User: What is the target, and where is its binding site?

Target: MKKLWFAGLLLAAIGSACKKDVHTAPASYIEASINGVRVQFDTLVTALVDSSVQLIELSAYKGVPGMDTLIYSGGYQQTLSDFILLRIGYAHGNPVAAGARSDTALLRKDLALLYYGQYLNFTNQPNYDIYLDYPFSQVKATVTSVANNVIQGTFQGTIFAQSNTNNSVVIKDGRFRVKL

Starting minibinder: SEAEEIAELLRAIKGDPLLFDTIVLKILDEYSDDIEKLEVVKDVAKEAGAEKNEELVERKIKEIKS

Reply: It is a DUF5689 domain-containing protein from Bacteroidota, or possibly one domain of it. The site combines strands carrying L85, R87, L111 and Y115 with helical R108, helical residues near the N-terminus, and loops bearing V53 and D133 to P135. All structures and binding outcomes here are computational estimates, and none has been measured.

User: Is it correct to say that the binder's K26Q replacement outperforms the start?

Reply: Correct; it is predicted to do far better, and becomes the working design. K26 only grazes the target's S52 and V53, whereas glutamine hydrogen-bonds to S52 and rests against V53. That closer fit may explain the gain, although the pose also shifts.

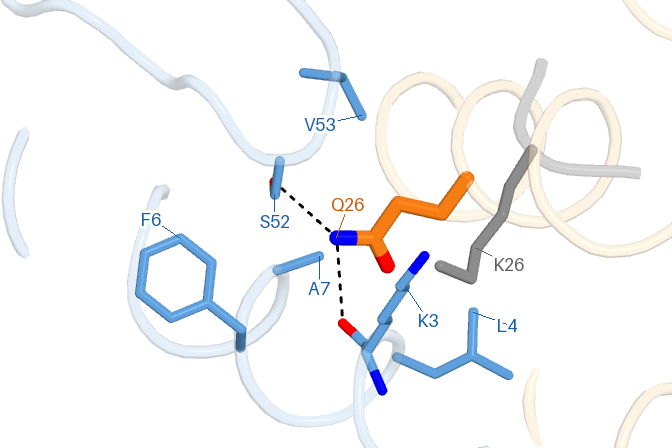
K26Q beside target S52 and V53, with the old side chain gray, the new one orange and target residues blue. Each close-up shows one of several predicted models, with close polar atoms joined by dashes; the text counts only contacts that most of the models share.

User: Tell me whether L25E leaves binding better or worse.

Reply: Far worse, by prediction. L25 nestles against the target's V53, R108 and L111, while the glutamate design has no reliable pose. A charge probably suits this largely greasy patch poorly, even with arginine nearby.

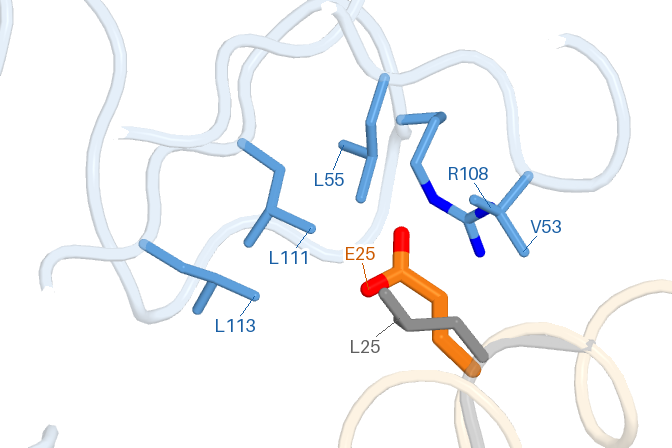
L25E with target V53, R108 and L111.

User: Do E2Q and K52M together make a better binder?

Reply: No, a much worse one is predicted, with no dependable placement. E2 only brushes target M1, while K52 hydrogen-bonds to the backbone of target D103 and lies against D133 and Y134. Losing lysine seems the likelier cause, but this design cannot separate the two replacements.

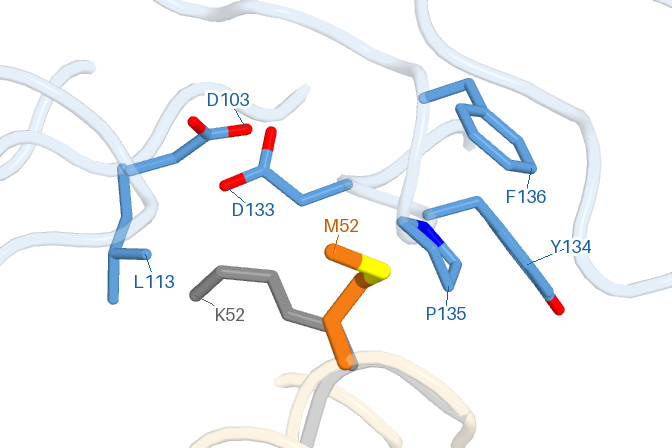
K52M with target D103, D133 and Y134.

User: I need a binder at least as good as the working design. Does L19Y clear that bar?

Reply: No, it is expected to fall far short. L19 has no consistent target contact, yet tyrosine leaves the pose uncertain. The contacts don't explain this.

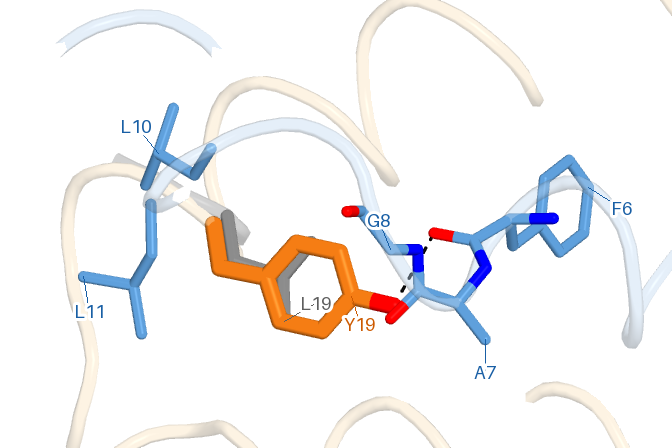
L19Y with target F6, A7 and L11.

User: Is T22Q a gain-of-affinity replacement?

Reply: No, predicted affinity drops sharply. T22 sits against target V53 and hydrogen-bonds to R87. Glutamine can also form hydrogen bonds but yields no trustworthy pose, perhaps because it is too long.

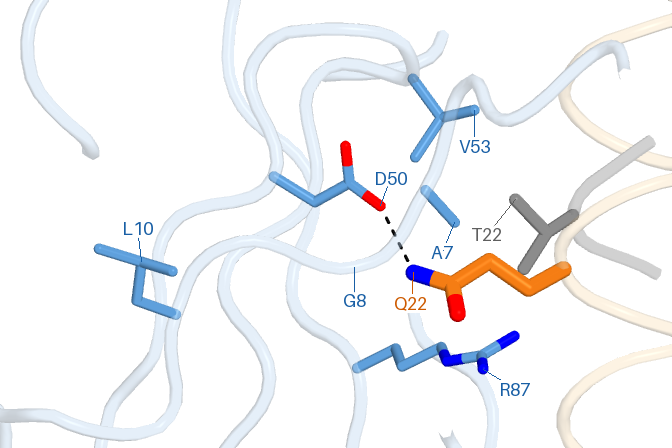
T22Q with target V53 and R87.

User: After T22K, does the binder bind more or less avidly?

Reply: Far less avidly, the predictions suggest, and its position is unresolved. Lysine would trade threonine's compact hydrogen-bonding group for a long, positive side chain, probably unwelcome beside target R87.

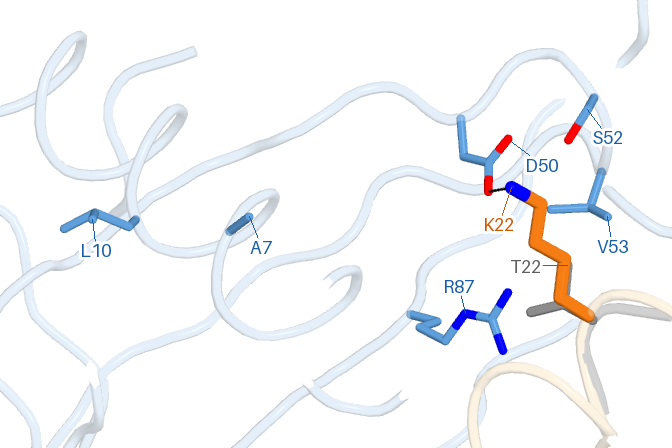
T22K with target D50, V53 and R87.

User: Is it correct that L18N outperforms the working design?

Reply: Incorrect; it is predicted to underperform badly. L18 presses on target L85 and Y115, and its backbone hydrogen-bonds to R87. Asparagine keeps no steady contact and the binder sits differently, suggesting that this spot needs a nonpolar group.

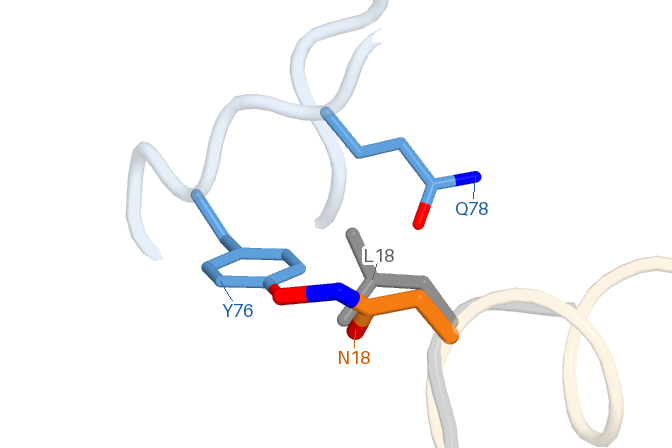
L18N with target Y76 and Q78, the old binder laid onto the new pose.

User: Does L18V leave binding better or worse?

Reply: Better, as modelled, so it joins K26Q in the working design. Valine preserves the hydrophobic contact with target L85 and Y115, though not the backbone hydrogen bond. Elsewhere, binder E30 gains a salt bridge to target K2, and binder R59 stops resting on target T104. The smaller side chain may let the helix settle more comfortably.

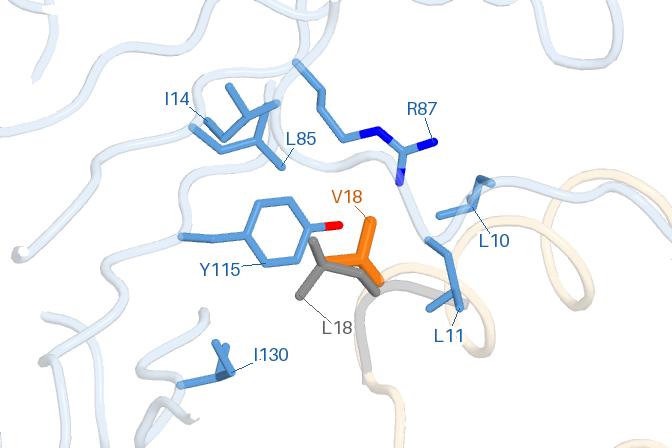
L18V with target L85, R87 and Y115.

User: Does E5R make this a better binder?

Reply: No, a worse one, by prediction. E5 forms a salt bridge with target K3, which arginine cannot, and that plausibly accounts for the decline. The pose also shifts, bringing binder P17 against target L132 and breaking binder E30's bridge.

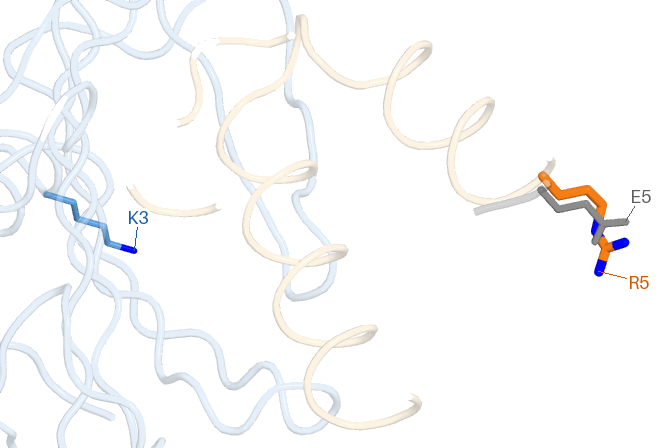
E5R with target K3.

User: Is G49S at least as good as the working design?

Reply: Yes, it roughly matches it in predicted binding, but is not carried forward. Glycine and serine in this binder loop both merely skim target Y134, so little changes.

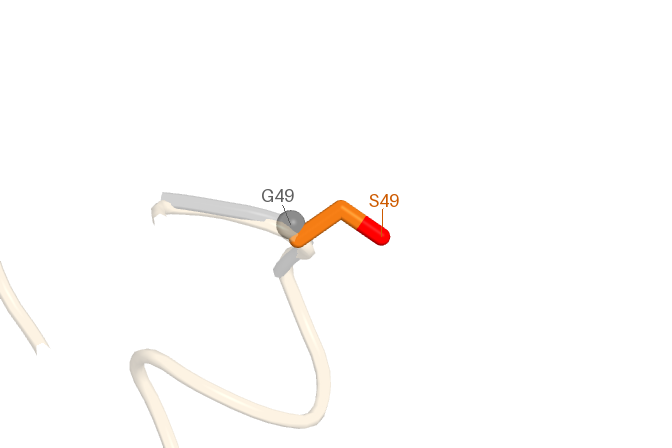
G49S, with no target residue close enough to draw.

User: Does K52F bring a gain of affinity?

Reply: No, it greatly reduces computed affinity. K52 lies against target D133 and Y134 and now forms a salt bridge with D133. Phenylalanine gives no convincing pose, possibly because its ring cannot supply that charge pairing.

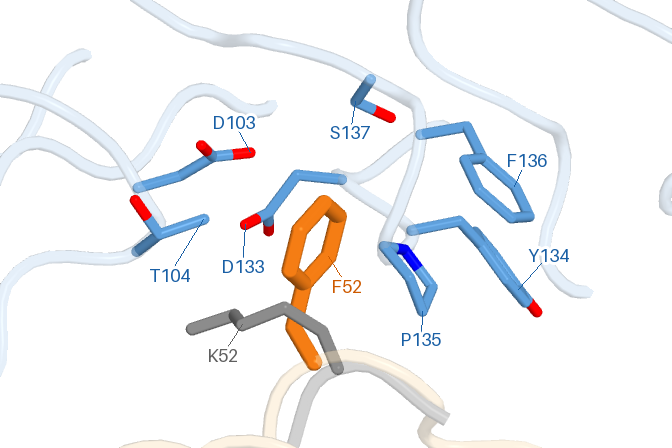
K52F with target D103, D133 and Y134.

User: After E55I, is binding more or less avid?

Reply: Much less avid in the model. Isoleucine packs against target P135, which glutamate hardly reaches, while binder E30 loses its bridge to target K2. These modest changes don't readily explain so large a drop.

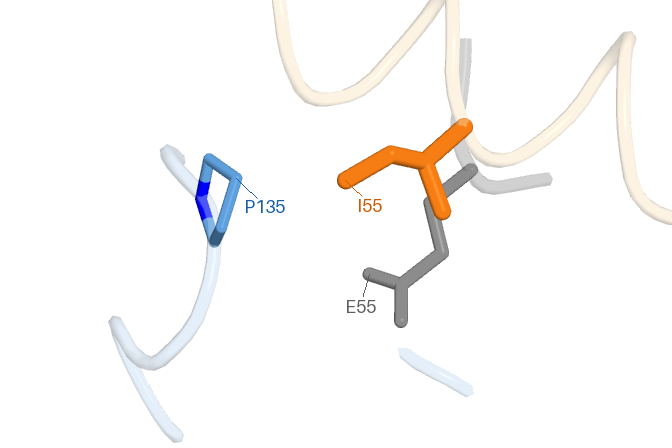
E55I with target P135.

User: Would it be correct to say K52L beats the working design?

Reply: No; it is predicted to do far worse, with no settled pose. Leucine offers hydrocarbon for target Y134 but no charge for D133. As with phenylalanine, the missing amino group is the likely problem.

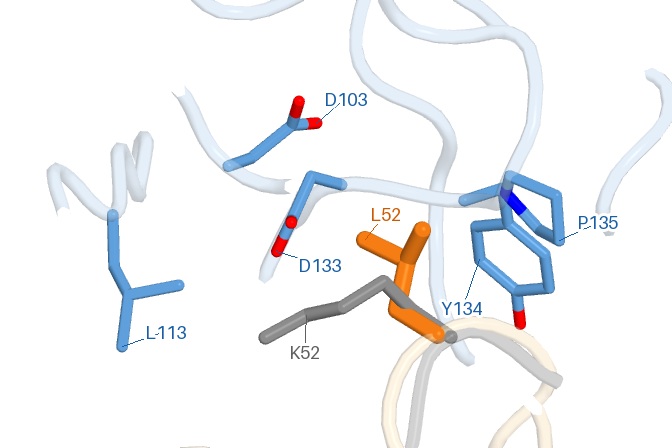
K52L with target D133, Y134 and P135.

User: Tell me whether L25F binds better or worse.

Reply: Much worse, as computed. Leucine fits among target V53, R108 and L111, but the phenylalanine design cannot be placed with confidence. Hydrophobicity alone seems insufficient, and the rigid ring may be too bulky.

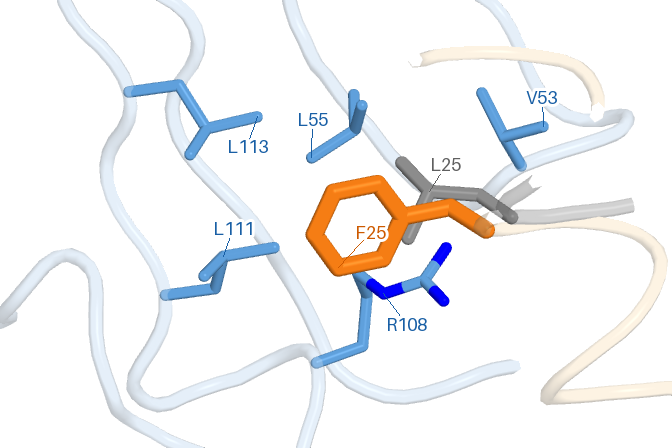
L25F with target V53, R108 and L111.

User: Does D16Q improve the binder?

Reply: No, predicted binding is about the same, and the working design keeps D16. Its faint contact with target L11 disappears, as does binder E30's bridge. Meanwhile binder L19 meets target A7, and binder I23 and Q26 meet target W5, with no evident net benefit.

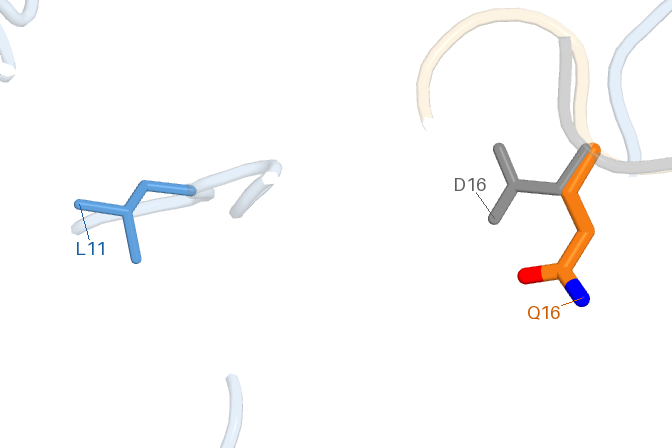
D16Q with target L11.

User: Does L25A clear the bar set by the working design?

Reply: No, its predicted binding falls far short, and its pose is uncertain. Alanine is probably too small to reach target V53, R108 and L111. Together with glutamate and phenylalanine, this suggests that both leucine's shape and its greasiness matter.

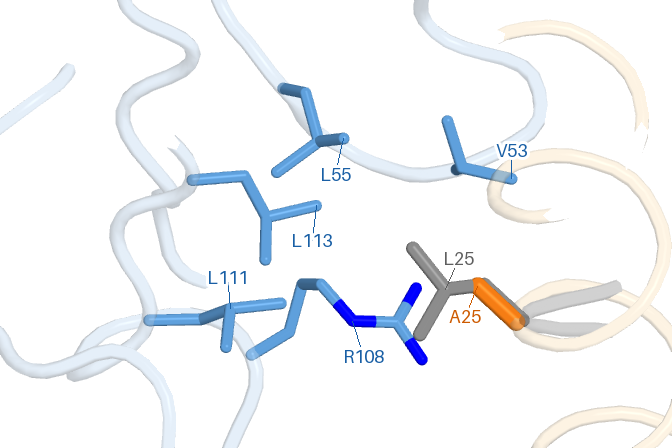
L25A with target V53, R108 and L111.

User: Do A12G and Q26R together raise affinity?

Reply: Yes, predicted affinity improves, and both enter the working design. Position 12 has no lasting target contact either way. Q26 touches target F6 and V53 and hydrogen-bonds to S52; arginine keeps V53 and bonds instead to the backbone of target L4, perhaps through its longer reach. Binder V18 and E55 gain packing against target R87 and P135, respectively, while binder L25 leaves target V53 and binder E30 loses its bridge. Neither replacement can be credited alone.

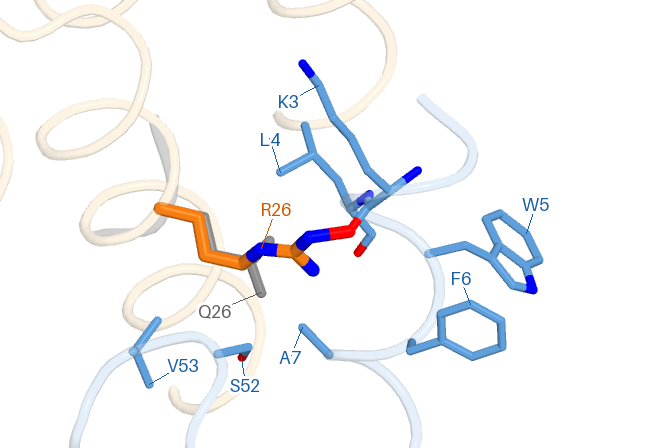
Q26R with target L4, F6, S52 and V53.

User: After E51Y, does the binder hold on more or less avidly?

Reply: Less avidly, according to the prediction. Both side chains lie against target Y134 and P135, but with tyrosine the pose shifts and binder E55 comes off P135. Accommodating the ring may disturb neighbouring contacts.

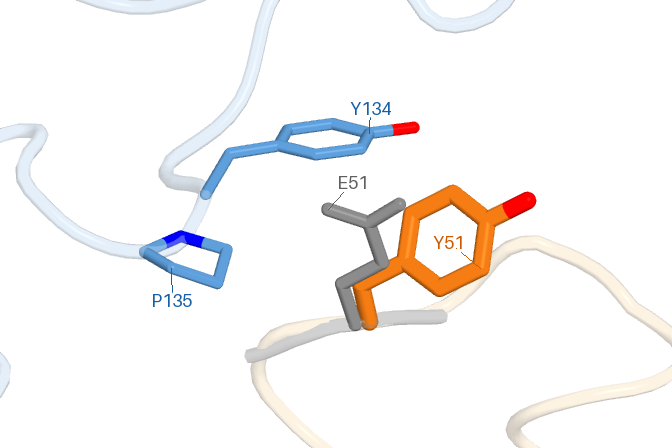
E51Y with target Y134 and P135.

User: Which design is best overall?

Reply: The one carrying A12G, L18V and K26R relative to the start, which it is predicted to far outperform: SEAEEIAELLRGIKGDPVLFDTIVLRILDEYSDDIEKLEVVKDVAKEAGAEKNEELVERKIKEIKS

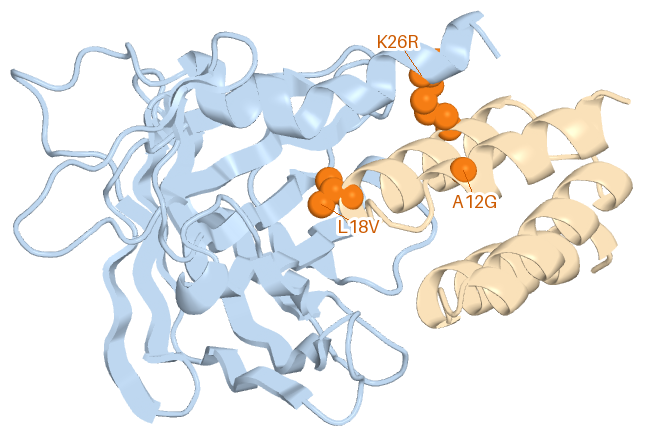
The final complex, with the target pale blue, the binder pale orange and side chains that differ from the start as orange spheres.

User: What does this target want from a binder?

Reply: The predictions favor closely fitted side chains on the binder's second helix: compact, nonpolar valine at 18 against target L85 and Y115, threonine at 22 bonding to target R87, and leucine at 25 against target R108 and L111. At 26 they favor a residue that hydrogen-bonds while touching target V53, either glutamine or, alongside G12, arginine. Binder P17, D21 and D29 also meet target I130, Y115 and R108, respectively, though no replacement tests them.

On the fourth helix, they favor lysine at 52 paired with target D133, and glutamates at 51 and 55 beside target P135. Binder E5 and L19 also seem worth keeping, whereas E30's salt bridge appears dispensable. They argue against asparagine at 18, long side chains at 22, a change of size or charge at 25, and hydrophobic replacements at 52 or 55.